One arginine on this target's surface catches the eye: it sits in a helix, and the starting antibody's heavy-chain loops converge on it. The target is the protein translation factor SUI1 homolog from a Candidatus Aenigmatarchaeota archaeon, possibly just one domain of it. All the structures and binding effects we discuss come from calculation, not experiment.

The target: MAEKIGVCPTCGLPLDICTCKVIEREARKIKIYTTTRKFGKPVTLIEGIDDRSVKPVLKNLKQKLACGGSYKDNKIELQGNHTQKAKEILIKLGFDKEMIEEG

The starting antibody Fv: VH: EVQLQQSGVELVRAGSSVKMSCKASGYYVTVLATNWVKQRPGQGLEWIGYNDPYGGRTTYNEKFKGKTTLTVDKSSNTAYMQLRSLTSEDSAVYFCARGSSPPTNRILDYWGQGTTLTVSS VL: DIQMTQIPSSLSASLGDRVSISCRASQDIGIALNWYQQKPDGTIKLLIYFAEALQSGVPSRFSGSGSGTDYSLTISNLEQEDIATYFCQQTASDASTFGGGTKLEIK

Structure prediction before any mutation:
């Protein structure tokens, strides 16, 4: 369909309230990176895990990494520098390794 | 509302090929992977593979490599599975199913109704 | 391939009962284990993913547990609509596999 007249061709909703585009774009990418908090404490952040999966994924990460963690601002936050090990755990959970970005 | 509508019953001769359709609504087949599953009478579910145009990947169960081709048509929002060199062992119900995103391409949160394939001698 | 062994292959129980279905993986799959329900008319829906997470719209009488290689699906307070075949699925490897299924009947 070459022209958008305010209606999604898949779901039929007006494009300004259609959620299909939210699912379509960057929803599939998972980003893992380390940053620092107050007093130089390293933390590992994971973006892209959907709300329904957060609880079991976070629990699994905390257990396997023996670290604290929480979910805040649409990100999993893990105490410490765990970027590589967290990626390995996510791959074992079945996440597509090509859709996991380190950075 | 997410729905997958599969093509109807297929009756085909042994040695030929068949191409089944799975029309999606409520999402785009170019964004979320389409998985295919075989179910023969008296046997359980058998994963065939998935096609994920967004991730640029098609992954097959090794058992079905050479037997199966998975494609999508973006303009019709339809996924297809072609089976070739049909034998009676290919007679089954075939399901398409959407891979969840996230967490994985293979957690199957929505399923089509199935296409029944019968291969005759 | 990771083999999934499901026990029992069939199960008969009474309304209101609590039943458990077992699924065992041939190697460690962590929590990458899902459960599906196939109704007698052939329709299939996701019940549980990541071993214990309940899919939206699934009654809370369904629960999952397990990690590593041993998993179970528990159905409490059985209802007539629970007549179905139940399948586990591993998604830890690229080649996903299903258990052989458990057919549940209400006597």

I mark the binder's heavy and light chains H: and L:, numbering each sequentially, and leave target residues unprefixed. Our arginine is R28. Each step is compared with the parent sequence, meaning the best design so far.

We begin with H:T30F+L:D28N. H:T30 grazes E24, and L:D28 has no stable partner. What this pair does, basically, is reduce predicted binding. No reliable pose emerges, so we have no contacts to explain why.

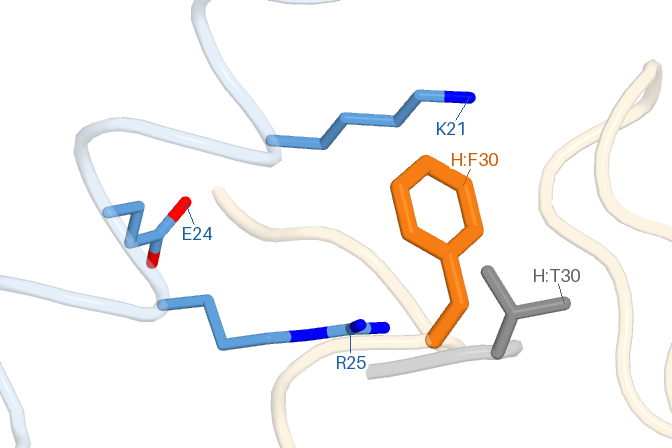
H:T30F near K21, E24 and R25, with the old side chain gray, the new one orange and target residues blue. Each close-up shows one of several predicted models, with close polar atoms joined by dashes; the text follows the consensus of the predictions, so the two can differ.

Next is H:D109E+L:I31E+L:T91H. L:I31 rests against P56, N60 and L93, while H:D109 brushes R52 and L:T91 brushes L93 and G94. This mutant is classified as strongly affinity-reducing in the prediction, and its pose is uncertain. A charge on the largely nonpolar patch under L:I31 may be costly, but the replacements cannot be separated.

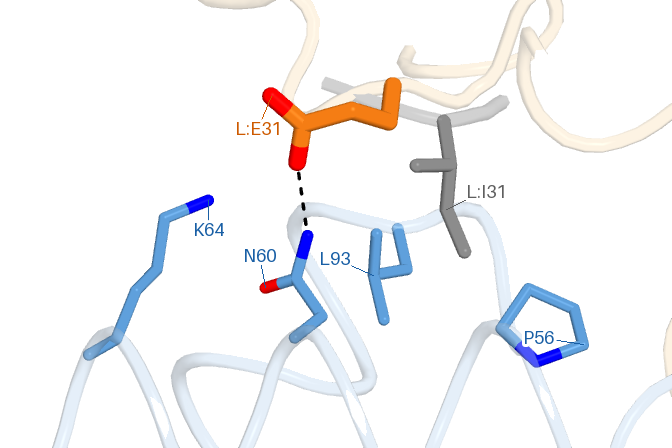
L:I31E with P56, N60, K64 and L93.

Now take H:R57Y+L:A32I. H:R57 forms a salt bridge with D96, and L:A32 lies against L93. Once this variant is adopted, the binder is predicted to hold the target more loosely. The isoleucine still meets L93, but the tyrosine finds no lasting contact, the pose shifts, and H:D52 loses its salt bridge to R28. The missing charge pairs are a plausible cause, as is the extra bulk at L:32.

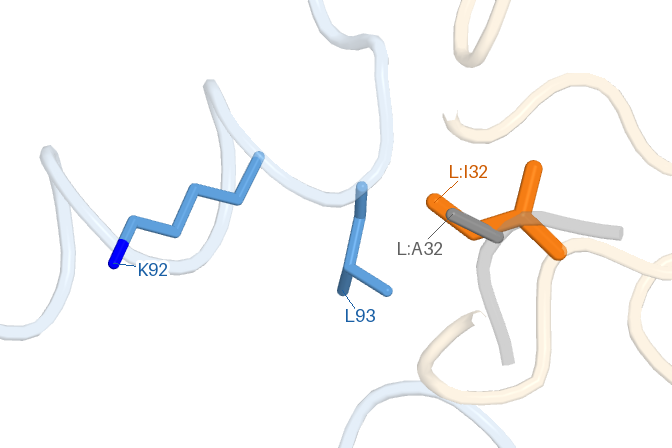
L:A32I beside K92 and L93.

H:R57Y+L:I31A changes the partner of D96 again, along with the isoleucine on P56, N60 and L93. The computed annotation reads: probably a much worse binder. There is no dependable pose, though giving up both a salt bridge and nonpolar packing could account for the loss.

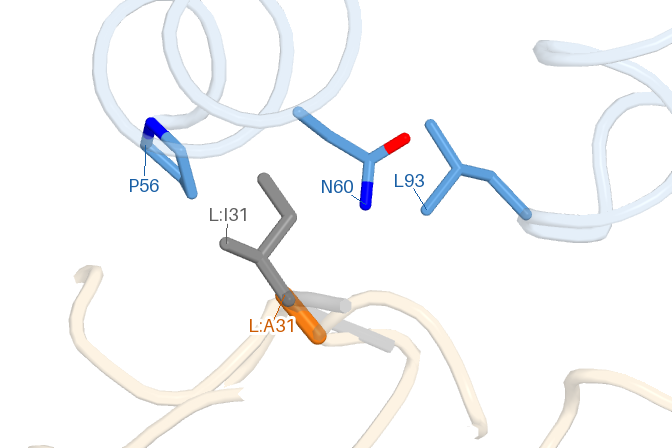
L:I31A with P56, N60 and L93.

Consider H:V31S alone. This CDR-H1 valine leans on E24, and its backbone hydrogen-bonds to R28. What the replacement does is leave predicted binding about as it was, so the parent sequence stays. The backbone bond survives, while the packing on E24 and a couple of nearby contacts go. The valine side chain seems dispensable.

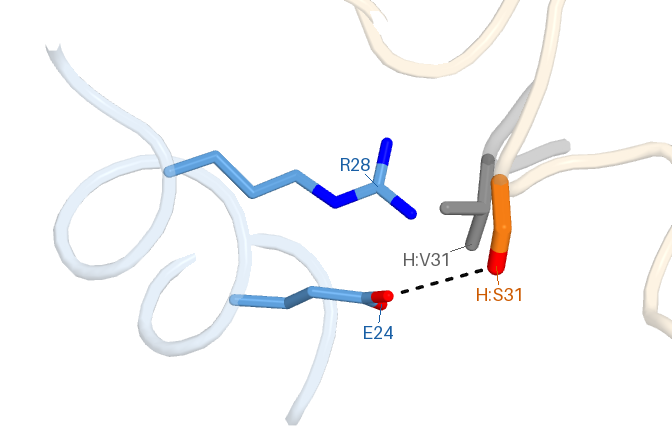
H:V31S with E24 and R28, the old binder overlaid on the new pose.

In H:Y28S+H:T104I, the original tyrosine sits on T10, and the threonine on G94 and F95. The prediction classes this mutant as roughly affinity-neutral, and we leave it behind. The serine only skims P9, and the isoleucine keeps the contact with F95. Perhaps the tyrosine contributes little, or the two effects offset.

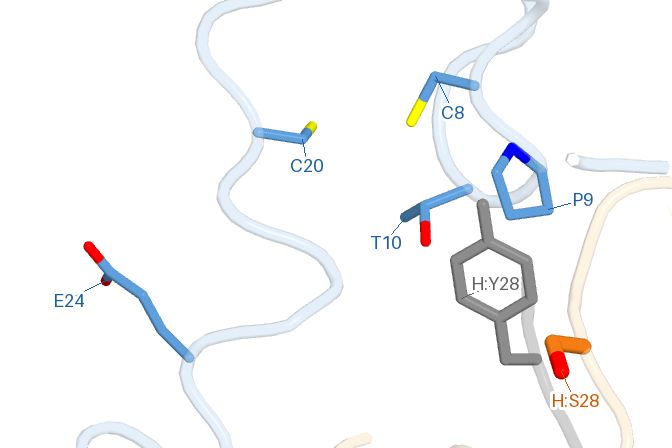
H:Y28S near C8, P9, T10, C20 and E24.

We return to H:T30F, now by itself, replacing the threonine that grazes E24. With it in place, the binder is expected to bind much as before, and the parent sequence stands. The ring settles on K21, with gains and losses elsewhere. This suggests that the opening step suffered from L:D28N, or from the combination.

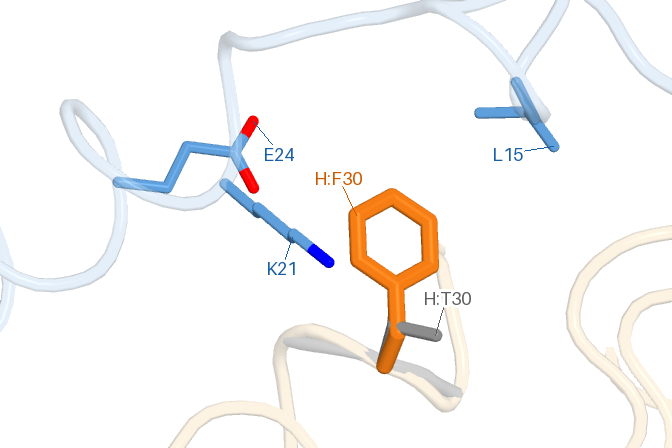
H:T30F with L15, K21 and E24, the old binder overlaid on the new pose.

Next comes H:V31S+H:Y54L. The valine contacts E24 and R28, while the CDR-H2 tyrosine lies on R28 and M99 and hydrogen-bonds to the backbone of R25. Our annotation, from the prediction: probably a better binder. Both replacements enter the parent sequence. H:S31 now hydrogen-bonds to E24, and H:L54 nestles against E24, R25 and R28, although H:D52 and H:N105 let go of R28. Since the serine alone was neutral, the leucine likely makes the difference, possibly with the serine's help. Long charged side chains have nonpolar stems, which a leucine can cover.

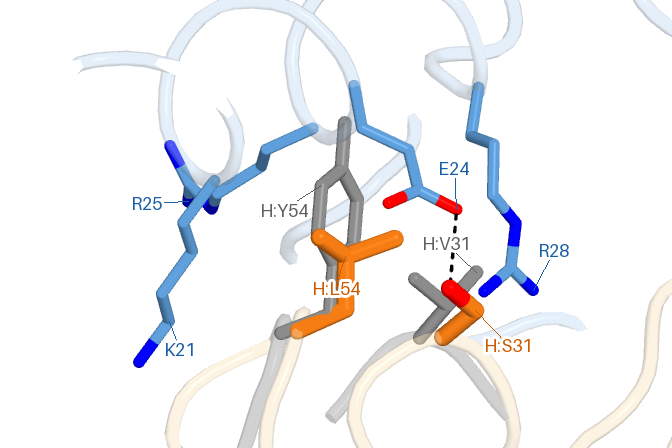
H:Y54L and H:V31S with K21, E24, R25 and R28, the old binder overlaid on the new pose.

L:S56E changes a CDR-L2 serine with no regular target contact. What it does, basically, is leave modelled binding unchanged, and we do not keep it. The glutamate finds no partner either, which presumably explains the indifference.

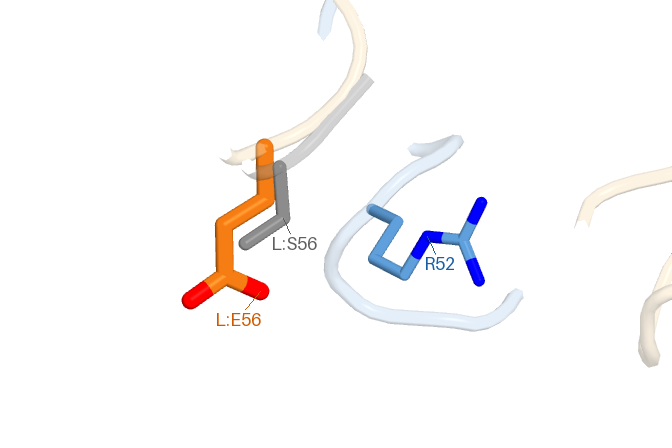
L:S56E and the target's R52.

Now H:P53H+H:L54N+L:F50V. The backbone of H:P53 bonds to K21, H:L54 covers E24, R25 and R28, and L:F50 spans S53, P56, V57, L93 and F95. The computed classification is sharply affinity-reducing, with no trustworthy pose. Weakening nonpolar packing on both chains at once may be responsible, though I cannot apportion the blame.

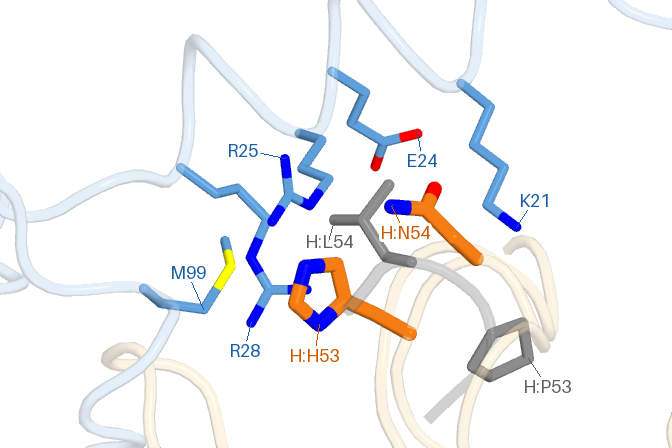
H:L54N and H:P53H with K21, E24, R25, R28 and M99, the variant overlaid on the earlier design's pose.

H:R57F+H:S101W replaces the arginine paired with D96 and a CDR-H3 serine in faint contact with D50 and R52. Adopt this variant, and the binder is predicted to bind far more loosely. The phenylalanine hardly reaches D96 and E98, the tryptophan lands on R28, and H:S31 loses its backbone bond to that arginine. Either the lost salt bridge or an intruding tryptophan could explain it.

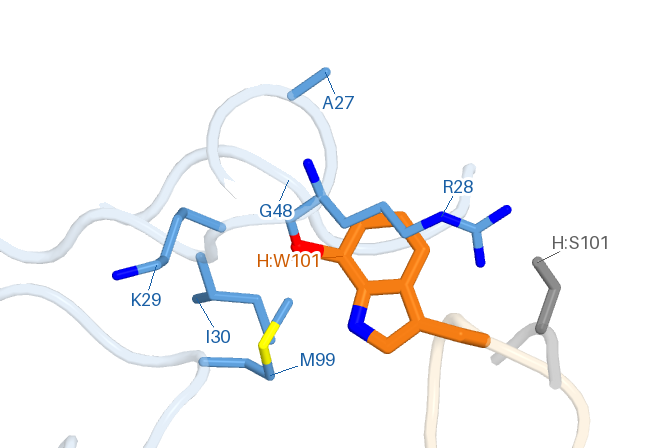
H:S101W with R28, K29, I30, G48 and M99, the old binder overlaid on the new pose.

L:F50N changes only the CDR-L2 ring that spans S53, P56, V57, L93 and F95. We annotate it as probably a worse binder, as computed. The antibody takes a different pose, with the asparagine hydrogen-bonded to the backbone of R52. A small polar group apparently cannot substitute for a ring on this hydrophobic patch.

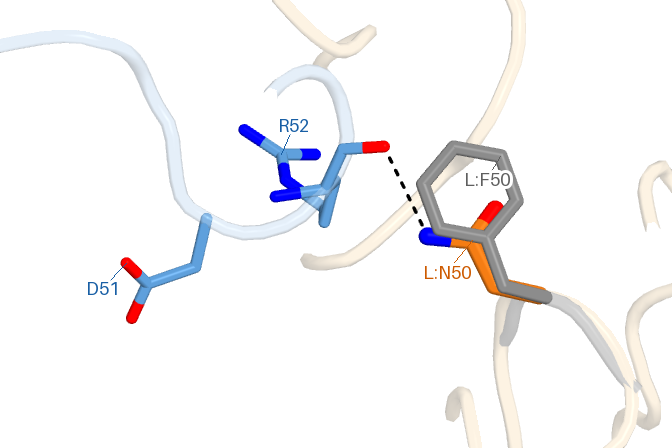
L:F50N with D51 and R52, the old binder overlaid on the new pose.

H:P103Y replaces the CDR-H3 proline resting on F95. What this does is greatly reduce predicted binding. The tyrosine itself is well supplied, packing against I30, F95 and M99 and bonding to the backbones of R28 and D96. But the pose shifts, H:S31 loses E24 and R28, and H:L54 comes off E24. The local gain seems to cost the grip on that helix.

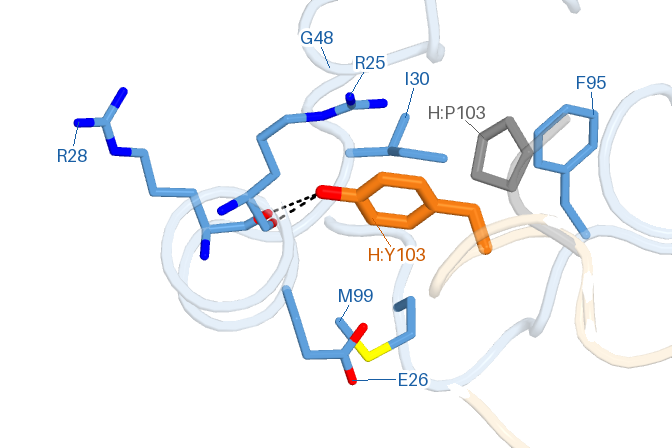
H:P103Y with R25, R28, I30, F95 and M99, the old binder overlaid on the new pose.

Then we have H:G56D+H:P103Y+L:A92S. The glycine has no consistent contact, the proline rests on F95, and the alanine just reaches I91 and K92. This mutant is classified as affinity-enhancing in the prediction, and all three replacements join the parent sequence. H:D56 forms a salt bridge with K21, and L:S92 hydrogen-bonds to the backbone of K92. H:Y103 lies among R28, K29, I30, F95 and M99, while H:L54 gives up R28 but retains E24. Perhaps the new polar anchors steady the antibody enough to accommodate the tyrosine, though neither is tested alone.

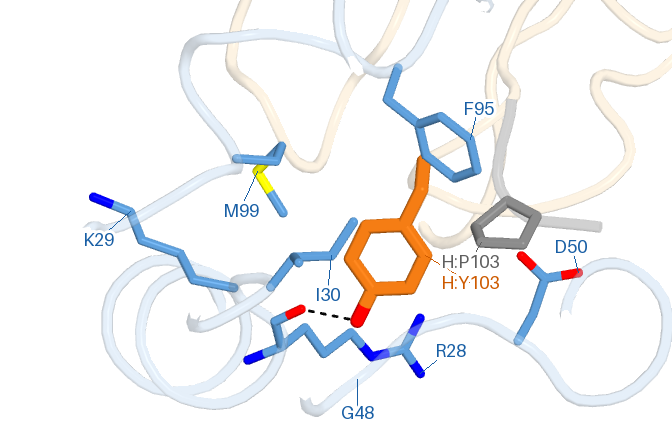
H:P103Y with R28, K29, I30, G48, D50, F95 and M99.

In H:L54F+L:S92F, we change the leucine on E24 and R25 and the serine bonded to the backbone of K92. With this variant, the binder is expected to bind much more weakly. H:F54 spreads across K21, E24, R25 and R28, and L:F92 packs against K92. However, the serine's hydrogen bond goes, as do the bond from H:R106 to G94 and a salt bridge the parent sequence has between L:D28 and K92. Added bulk may be displacing useful polar contacts.

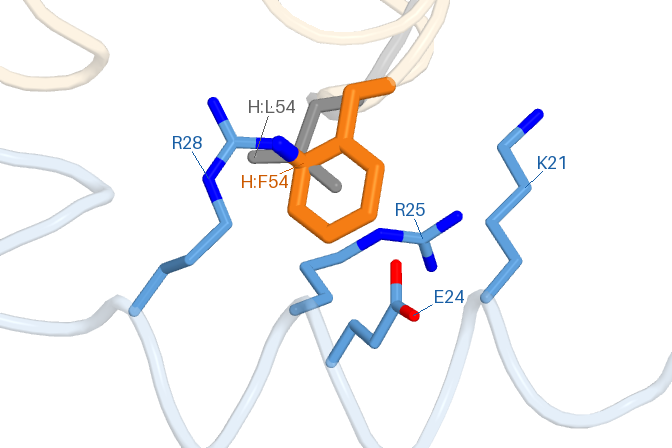
H:L54F with K21, E24, R25 and R28.

Next is H:P53V+L:Y49D. The proline's backbone bonds to K21, and the framework tyrosine lies against R52 and hydrogen-bonds to its backbone. The modelled annotation: probably a neutral change, so the parent sequence remains. The valine preserves the backbone bond and the aspartate forms a salt bridge with R52, while hydrogen bonds to R25 and G94 disappear elsewhere. It looks like an even trade.

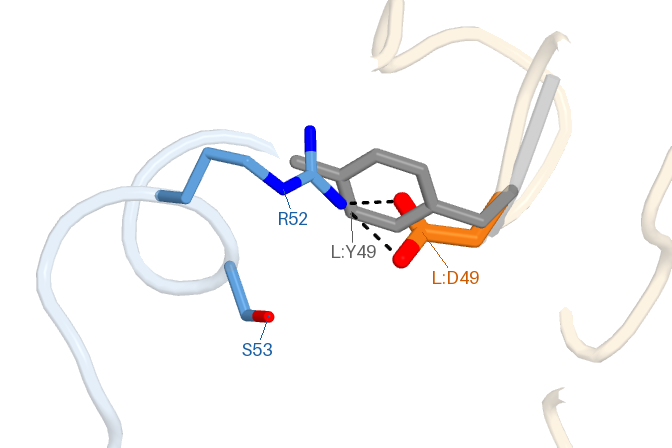
L:Y49D with R52 and S53.

H:G55L replaces a CDR-H2 glycine that scarcely meets R25. What it does, basically, is boost predicted binding, and we keep it. The leucine packs against R25, E98 and M99, probably filling space that glycine leaves empty. Elsewhere H:K74 reaches P9, H:P102 meets M99 and H:N105 bonds to D96, while H:P53 loses its bond to K21.

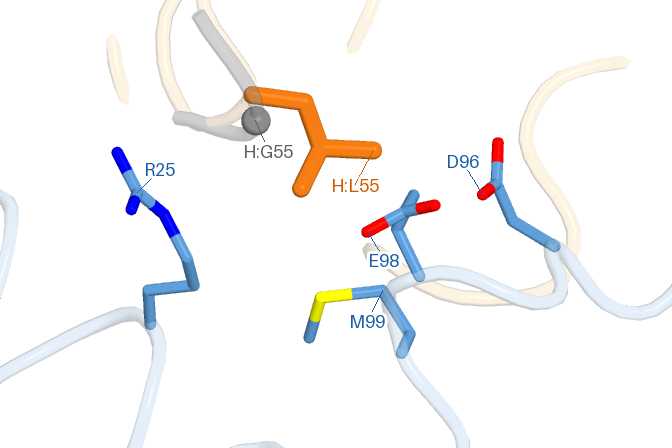
H:G55L with R25, D96, E98 and M99.

That gives us the best design overall, carrying H:V31S+H:Y54L+H:G55L+H:G56D+H:P103Y+L:A92S. It is predicted to bind far better than the start, with a confidently modelled interface.

The final sequence: VH: EVQLQQSGVELVRAGSSVKMSCKASGYYVTSLATNWVKQRPGQGLEWIGYNDPLLDRTTYNEKFKGKTTLTVDKSSNTAYMQLRSLTSEDSAVYFCARGSSPYTNRILDYWGQGTTLTVSS VL: DIQMTQIPSSLSASLGDRVSISCRASQDIGIALNWYQQKPDGTIKLLIYFAEALQSGVPSRFSGSGSGTDYSLTISNLEQEDIATYFCQQTSSDASTFGGGTKLEIK

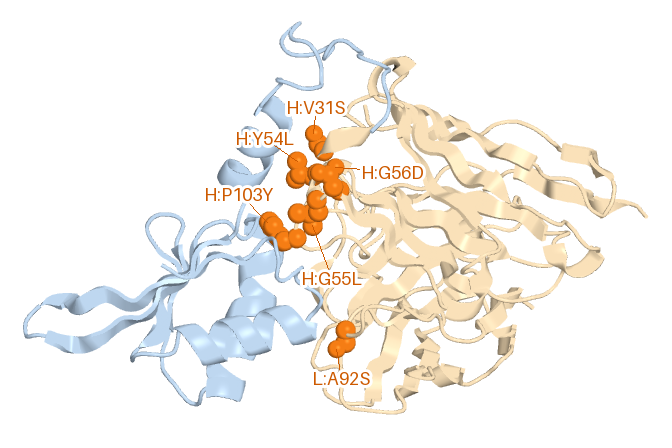
The whole final complex, with the target pale blue, the binder pale orange and the side chains that differ from the start as orange spheres.

So what does this target want? The predictions favor nonpolar cover in two regions. Around E24, R25 and M99, they favor leucines at H:54 and H:55. On the patch formed by P56, V57, L93 and F95, they favor the ring of L:F50 and probably L:I31 beside it. Between these regions, H:Y103 can occupy the surface of I30, F95 and M99, but it is favored only in the company of H:D56 and L:S92.

Around that packing, the favored design pairs H:R57 with D96, H:D56 with K21, L:D28 with K64 and K92, and L:E52 with K59. Small serines at H:31 and L:92 supply hydrogen bonds. R28, for all its prominence, ends up without its original salt bridge.

The predictions argue against a small polar residue at L:50 and against H:P103Y alone. More tentatively, since these come only in combinations, avoid aromatics at H:57, a shrunken or charged L:31, and phenylalanines at H:54 and L:92 together. Above all, they favor new contacts that leave the rest of the antibody seated.